The target was thymidylate kinase from Bordetella pertussis, the enzyme that phosphorylates dTMP, and the binder was a nanobody. Every structure and binding effect described here came from computation rather than measurement.

Target sequence: MTPRGRFITLEGVDGAGKSTHTAWMVQALRDLGLTVLATREPGGTPVGEKLRELLLSEPMALETETLLMFAARCEHVREVIAPALARGEWVVCDRFTDASYAYQGGGRQLGAARVAALEQWVHPDLQPDRTWLFDVPLDVARARLARSRQLDRFEREEDAFFERTRAAYHERARSSDGRIRIIDSSRPLEVVRAQLDSEVRELVAQAA

Starting nanobody: EVQLVESGGGLVQAGGSLRLSCVASGITIRNAIMAWYRQPPGNERDWVATILGSGTKYADSVKGRFTVSRDNAKNTLYLQMNSLEPEDTATYYCWDWASDIWGQGTLVTVSS

Modelled complex:
């Protein structure tokens, strides 16, 4: 019997080092013999990629921002994520609904309840099987972003936004019953990679 | 406790039609990611069709001939199979992604 595909998400505040590890994690899973679809949010579909451009560059009302995030997510779940999972493929998605709880719910102070209402409407029976949350203190994140040549509007936000976003991610992790695994991304690369390798292998063994 | 129970399989001549049912209990199928798989004799289990919400996807080998649907009031998933071919002979299973629960299967035999 073919094992059930797993829905994996990668999360973290901007500057937390998530992008450094994404391709490596996808390849680590593929090296273990899995069919893996790598995707991202907002994005992952033709309309979703256009919405991504708007969301990262255009000022807008918080409610509009939240609705556009979930519009992209709705299309992405229906056209990409769910079909891949149903074929027995694994999905690695760079950000998902935990990011909306963190950025819109916490950082932009929409509140978790409105995010939860949209989550219930868009994908009530879909949750990630595992989320790796890359976490760093503010000063580490700011140092890493300062090396960037161009920042999007979320990356230009004030310290208080970052702290609220990070706090909301931690609250999601606390209430996740182990679904969300926090990775201290302030540690040296080789230490982080050793932890990730161990956790990837453990997840794959549990899935067998 | 999740259970999926398939029915509607049987013997049918090539060109004929069958409708398979999968009655679910312990889950609500309205927004579930569910699929039909089939296992031909002596072969591995192959994906046939998927449903999520109003969206459906099909394997190339069955596209245009098979239709997946559901009745939310009866908590039942259906597979309408038309223009059946001998190559469609298999045990058909319904499956729920979230719970990873399979039904017991229902045998479809398509004779020439």
């Amino acid at each position: 019997m073919t094992p059930r595909g797993r829905f994996i998400t990668l999360e973290g505040v901007d500057g937390a080092g998530k992008s450094t590890h994404t391709a490596w994690m996808v390849q680590a899973l593929r090296d273990l013999g899995l069919t893996v679809l790598a995707t991202r949010e907002p994005g992952g579909t033709p309309v979703g990629e256009k919405l991504r451009e708007l969301l990262l560059s255009e000022p807008m009302a918080l409610e509009t921002e939240t609705l556009l995030m979930f519009a992209a997510r709705c299309e992405h779940v229906r056209e990409v994520i769910a079909p891949a999972l149903a074929r027995g493929e694994w999905v690695v998605c760079d950000r998902f609904t935990d990011a909306s709880y963190a950025y819109q719910g916490g950082g932009r102070q929409l509140g978790a309840a409105r995010v939860a209402a949209l989550e219930q409407w868009v994908h009530p029976d879909l949750q990630p099987d595992r989320t790796w949350l890359f976490d760093v203190p503010l000063d580490v994140a700011r140092a890493r972003l300062a090396r960037s040549r161009q920042l999007d509007r979320f990356e230009r936000e004030e310290d208080a936004f970052f702290e609220r976003t990070r706090a909301a991610y931690h609250e999601r992790a606390r209430s996740s019953d182990g679904r969300i695994r926090i990775i201290d991304s302030s540690r040296p690369l080789e230490v982080v990679r050793a932890q990730l390798d161990s956790e990837v292998r453990e997840l794959v063994a549990q899935a067998a | 406790e999740v259970q999926l129970v398939e029915s509607g399989g049987g013997l049918v001549q090539a060109g004929g039609s069958l409708r398979l049912s999968c009655v679910a209990s312990g889950i609500t199928i309205r927004n579930a990611i569910m699929a039909w798989y089939r296992q031909p004799p002596g072969n591995e289990r192959d994906w046939v069709a998927t449903i999520l919400g109003s969206g459906t996807k099909y394997a190339d080998s069955v596209k245009g001939r098979f239709t997946v649907s559901r009745d939310n009031a009866k908590n039942t998933l259906y597979l309408q199979m038309n223009s059946l071919e001998p190559e469609d002979t298999a045990t058909y299973y319904c499956w729920d992604w979230a719970s990873d629960i399979w039904g017991q299967g229902t045998l479809v035999t398509v004779s020439s």

The site combined a helical stretch of the target, V77 to R87, with its N-terminal residues M1 to F7 and the loop from P124 to D129. It offered both hydrophobic and charged side chains. Residues are numbered sequentially along each chain, not by an antibody scheme. Edits always refer to the binder, and the starting nanobody was the first baseline.

D100->N in CDR3 left predicted binding about level with the baseline. Asparagine packed against target R4 as aspartate had, suggesting that the negative charge contributed little. D100 stayed.

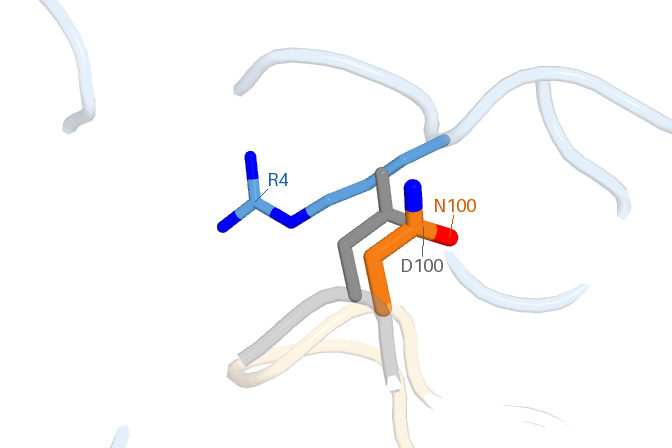
D100->N beside target R4, with the old side chain gray, the new one orange and target residues blue. The close-ups each come from a single predicted structure, whose polar contacts are dashed; the text counts only contacts that most of the models share.

D100->Y brought a large predicted loss and was dropped. The variant could not be placed confidently on the target. Since the similarly sized asparagine was tolerated, the aromatic ring may have been too bulky beside target R4.

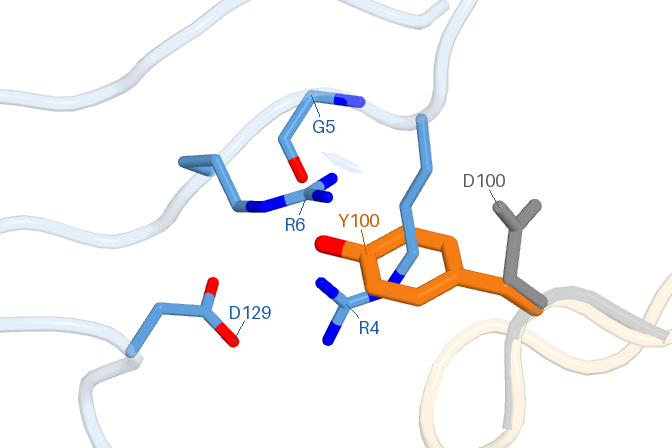
D100->Y laid onto the baseline pose, with target R4, G5, R6 and D129.

W97->F, also in CDR3, was a probable severe impairment and was not kept. Tryptophan had packed against target R4, F7, L85 and L126, made a backbone hydrogen bond to R4, and hydrogen-bonded to the backbone of G5. Phenylalanine, smaller and without a ring NH, gave no reliable pose.

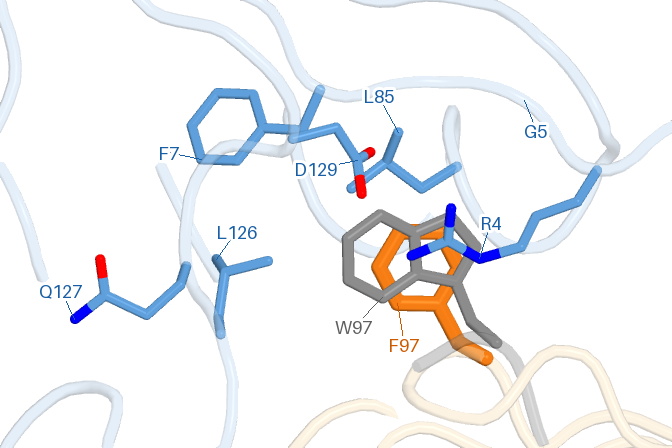
W97->F laid onto the baseline pose, with target R4, G5, F7, L85 and L126.

The computed verdict on W97->K was greatly reduced binding, and W97 remained. No dependable complex emerged. A flexible, charged chain was presumably a poor substitute for a broad ring against target F7, L85 and L126.

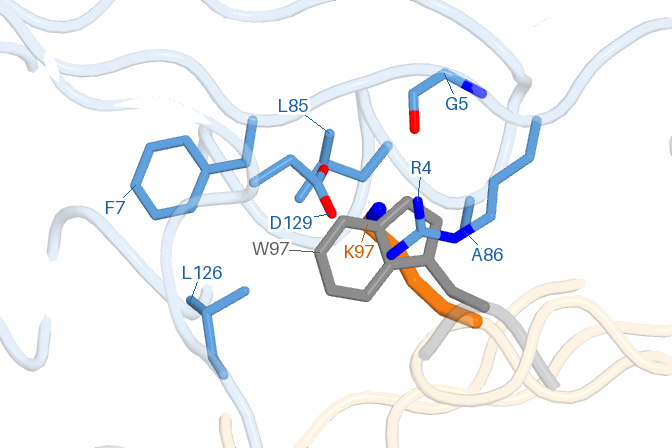
W97->K laid onto the baseline pose, with target R4, F7, L85 and L126.

N31->K in CDR1 was predicted to be a major regression and was discarded. Asparagine had rested against target P124 and D125, whereas the lysine variant had no trustworthy placement. Its length may have outweighed any attraction to D125.

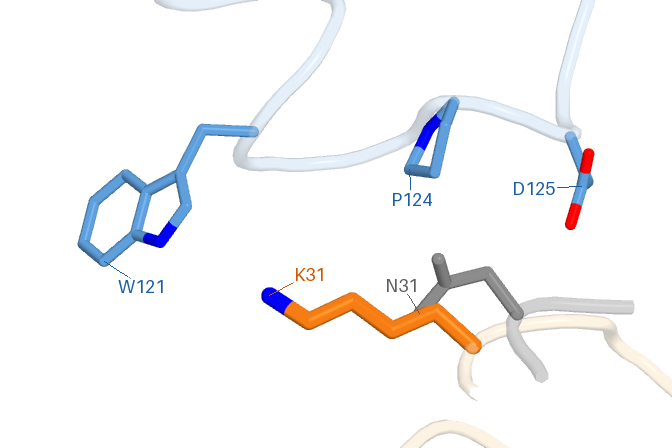
N31->K near target W121, P124 and D125.

A98->P in CDR3 produced a steep loss in modelled binding and was set aside. Alanine had only grazed target R4 and D125, so its contacts did not explain why the pose became uncertain. Proline may have distorted the backbone next to binder W97.

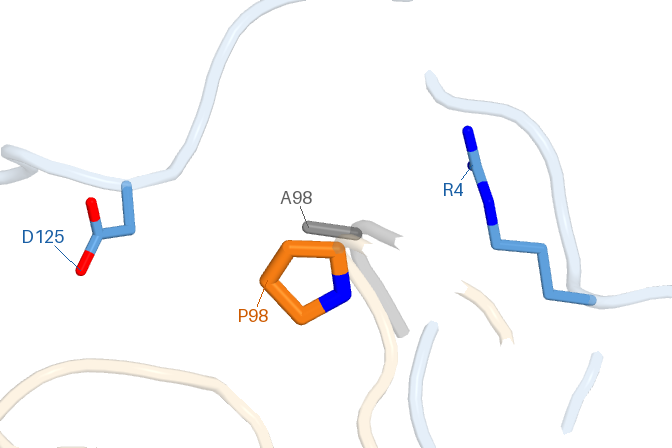
A98->P near target R4 and D125.

W97->Y was a probable impairment, and the baseline stood. The drop was milder than with phenylalanine or lysine, though the pose was again unreliable. Tyrosine offered a ring and a hydrogen-bond donor, but apparently not with the size and geometry that let tryptophan reach both the hydrophobic patch and target G5.

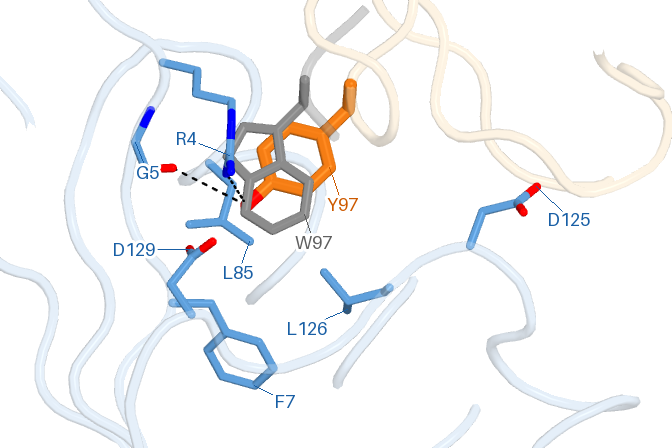
W97->Y laid onto the baseline pose, with target G5, F7, L85 and L126.

The computed verdict on N31->S was improved binding, and it became the baseline. Serine kept the packing on target P124 and formed a hydrogen bond to D125, which asparagine had only leaned against. Nearby, binder I33 exchanged contact with target A86 for L126. Taken with the lysine result, this suggested that a short polar group suited this loop.

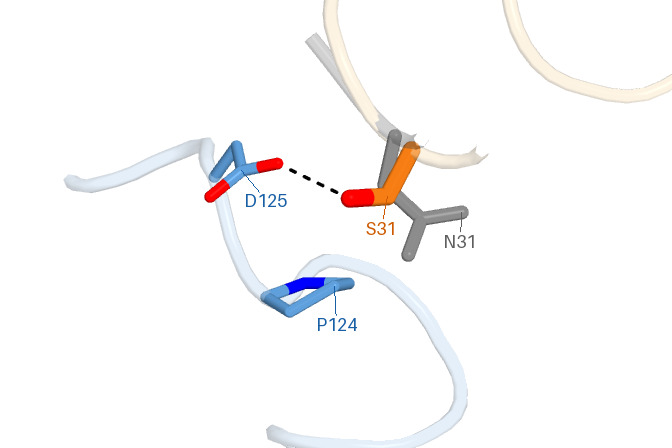
N31->S beside target P124 and D125.

L52->I in CDR2 was a predicted improvement and was carried forward. Leucine had lain against target V77, R78 and A82, while isoleucine lay against A82 and P83. Branching closer to the backbone may have fitted the helix surface better, although the contacts alone showed no obvious advantage.

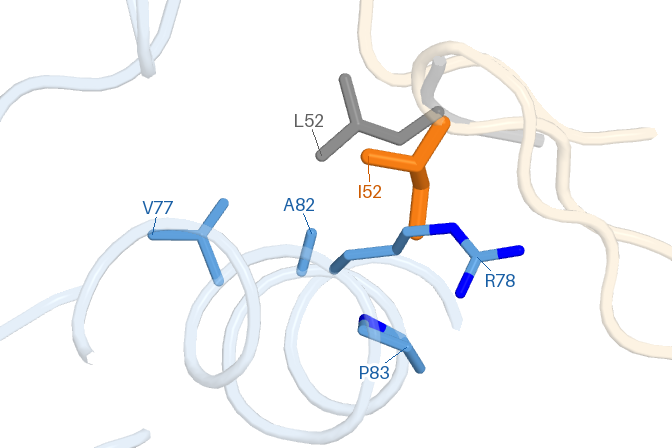
L52->I with target V77, R78, A82 and P83.

A35->R, at the end of CDR1, caused a large predicted loss and was dropped. Alanine had just brushed target A86, and with arginine the complex could not be modelled confidently. There was probably no room for a long, charged side chain so close to the helix.

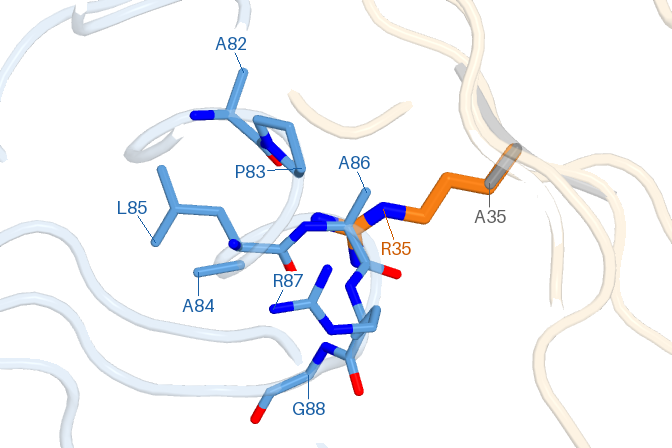
A35->R laid onto the baseline pose, with target A82, L85, A86 and R87.

T50->S in CDR2 was a probable improvement and joined the baseline. Threonine had packed on target A86, which serine hardly reached. Contacts from binder R45 to target M1 and from binder I52 to target P83 also disappeared. Lost contacts did not explain a gain, but removing the methyl group may have eased a tight fit.

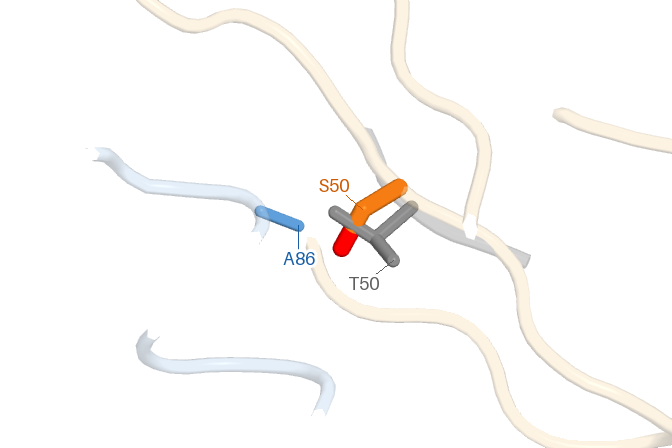
T50->S beside target A86.

The computed verdict on I33->L in CDR1 was improved binding, and it was kept. Leucine retained contact with target A82 but gave up L126, and binder A32 lost its backbone hydrogen bond to target D125. In return, binder I52 reached target L126, binder K57 packed against target E79, and binder W97 extended to target D129. The benefit seemed to come from the surrounding interface settling differently.

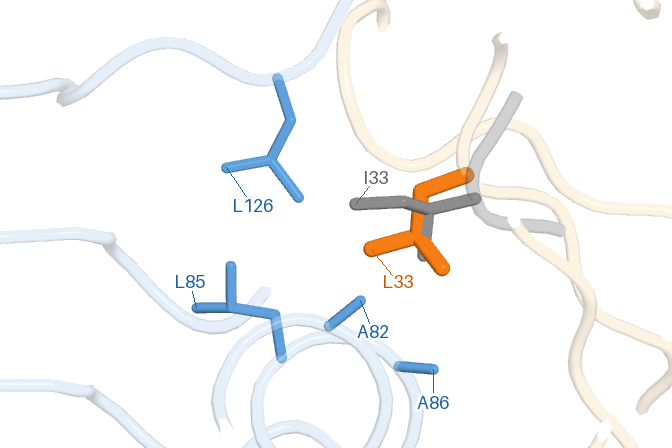
I33->L with target A82, L85, A86 and L126.

I52->D was a predicted regression, so I52 stayed. Isoleucine had by then been packing on target R78, A82 and L126. Aspartate kept A82 and made both a salt bridge and a backbone hydrogen bond with R78, but lost L126. The new polar bonds apparently did not repay the loss of hydrophobic cover.

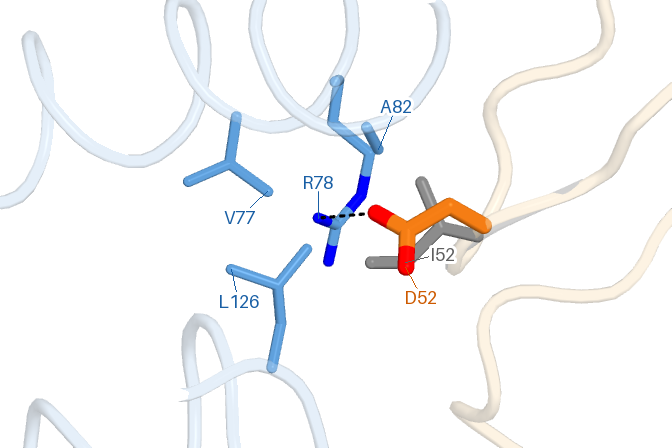
I52->D with target V77, R78, A82 and L126.

S50->R led to a heavy loss in modelled binding and was discarded. Serine had sat lightly against target P83 and A86, while the arginine variant found no convincing pose. As at binder position 35, a long cation was probably hard to accommodate against these small nonpolar residues.

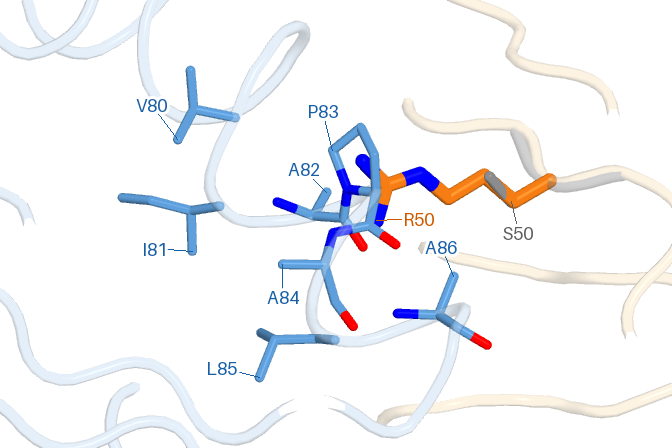
S50->R laid onto the baseline pose, with target A82, P83 and A86.

S50->F was a probable severe impairment and was not kept. The ring did pack on target A82, P83 and A86, but binder K57 lost its contact with P83. With serine ahead of threonine, and both arginine and phenylalanine far behind, limited space was the likeliest explanation.

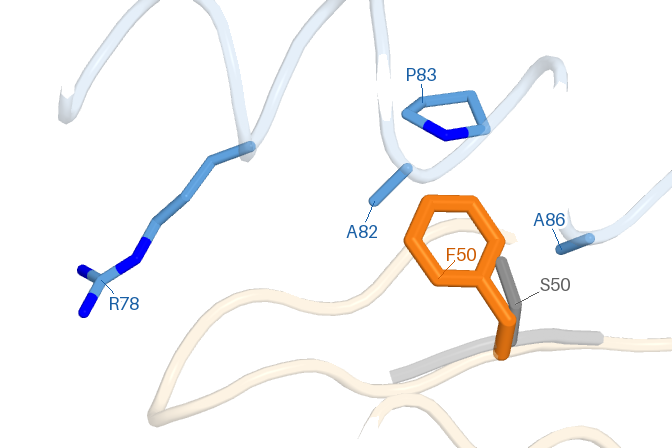
S50->F with target R78, A82, P83 and A86.

The computed verdict on K57->L in CDR2 was sharply reduced binding, and K57 remained. Lysine had packed on target E79 and P83 and formed a salt bridge with E79. Leucine kept only P83. Binder I52 also lost target R78, and binder W97 lost target D129, suggesting that the charge pair helped hold the wider interface in place.

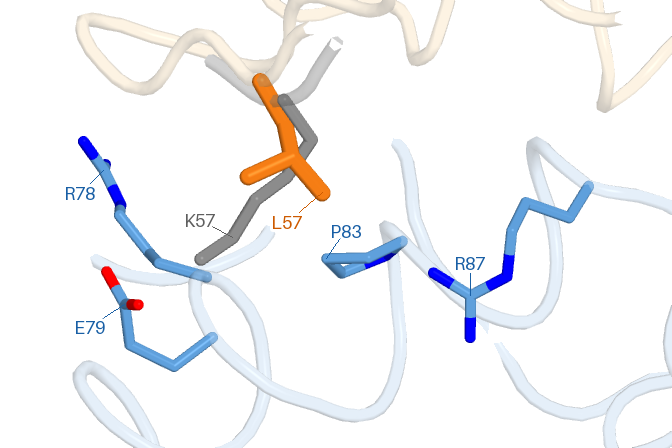
K57->L with target R78, E79, P83 and R87.

The best design carried N31->S/I33->L/T50->S/L52->I. Its predicted binding was far better than that of the starting nanobody, and its interface was modelled with confidence.

Final nanobody: EVQLVESGGGLVQAGGSLRLSCVASGITIRSALMAWYRQPPGNERDWVASIIGSGTKYADSVKGRFTVSRDNAKNTLYLQMNSLEPEDTATYYCWDWASDIWGQGTLVTVSS

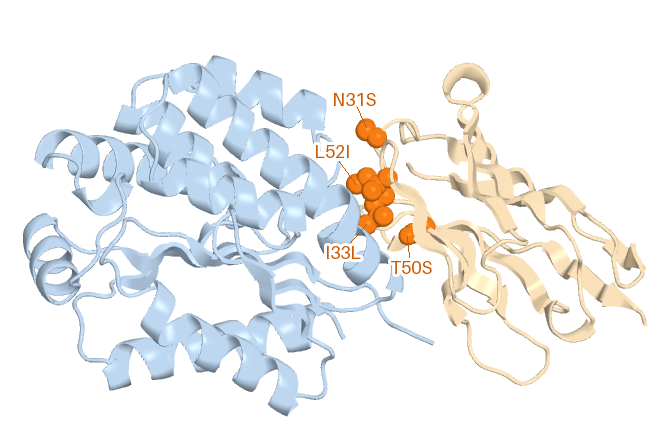
The final complex, with the target pale blue, the binder pale orange and side chains that differ from the start as orange spheres.

For this target, the predictions favored an interface anchored by binder W97, covering target R4, F7, L85 and L126, and binder K57, paired with target E79. Between them, they favored aliphatic side chains against target A82, with leucine at binder position 33 and isoleucine at 52. Serine was preferred at 31, where it hydrogen-bonded to target D125, and at 50, close to target P83 and A86. Position 100 accepted aspartate or asparagine. Binder Y37, R45, W47 and W95 also supported the modelled interface around target M1, R4, A86 and R87, but were never varied.

The predictions argued against long or bulky side chains at binder positions 31, 35, 50 and 100, proline at 98, aspartate at 52, and giving up W97 or K57. Overall, they favored small adjustments of shape around those anchors, and added contacts alone did not make a better design.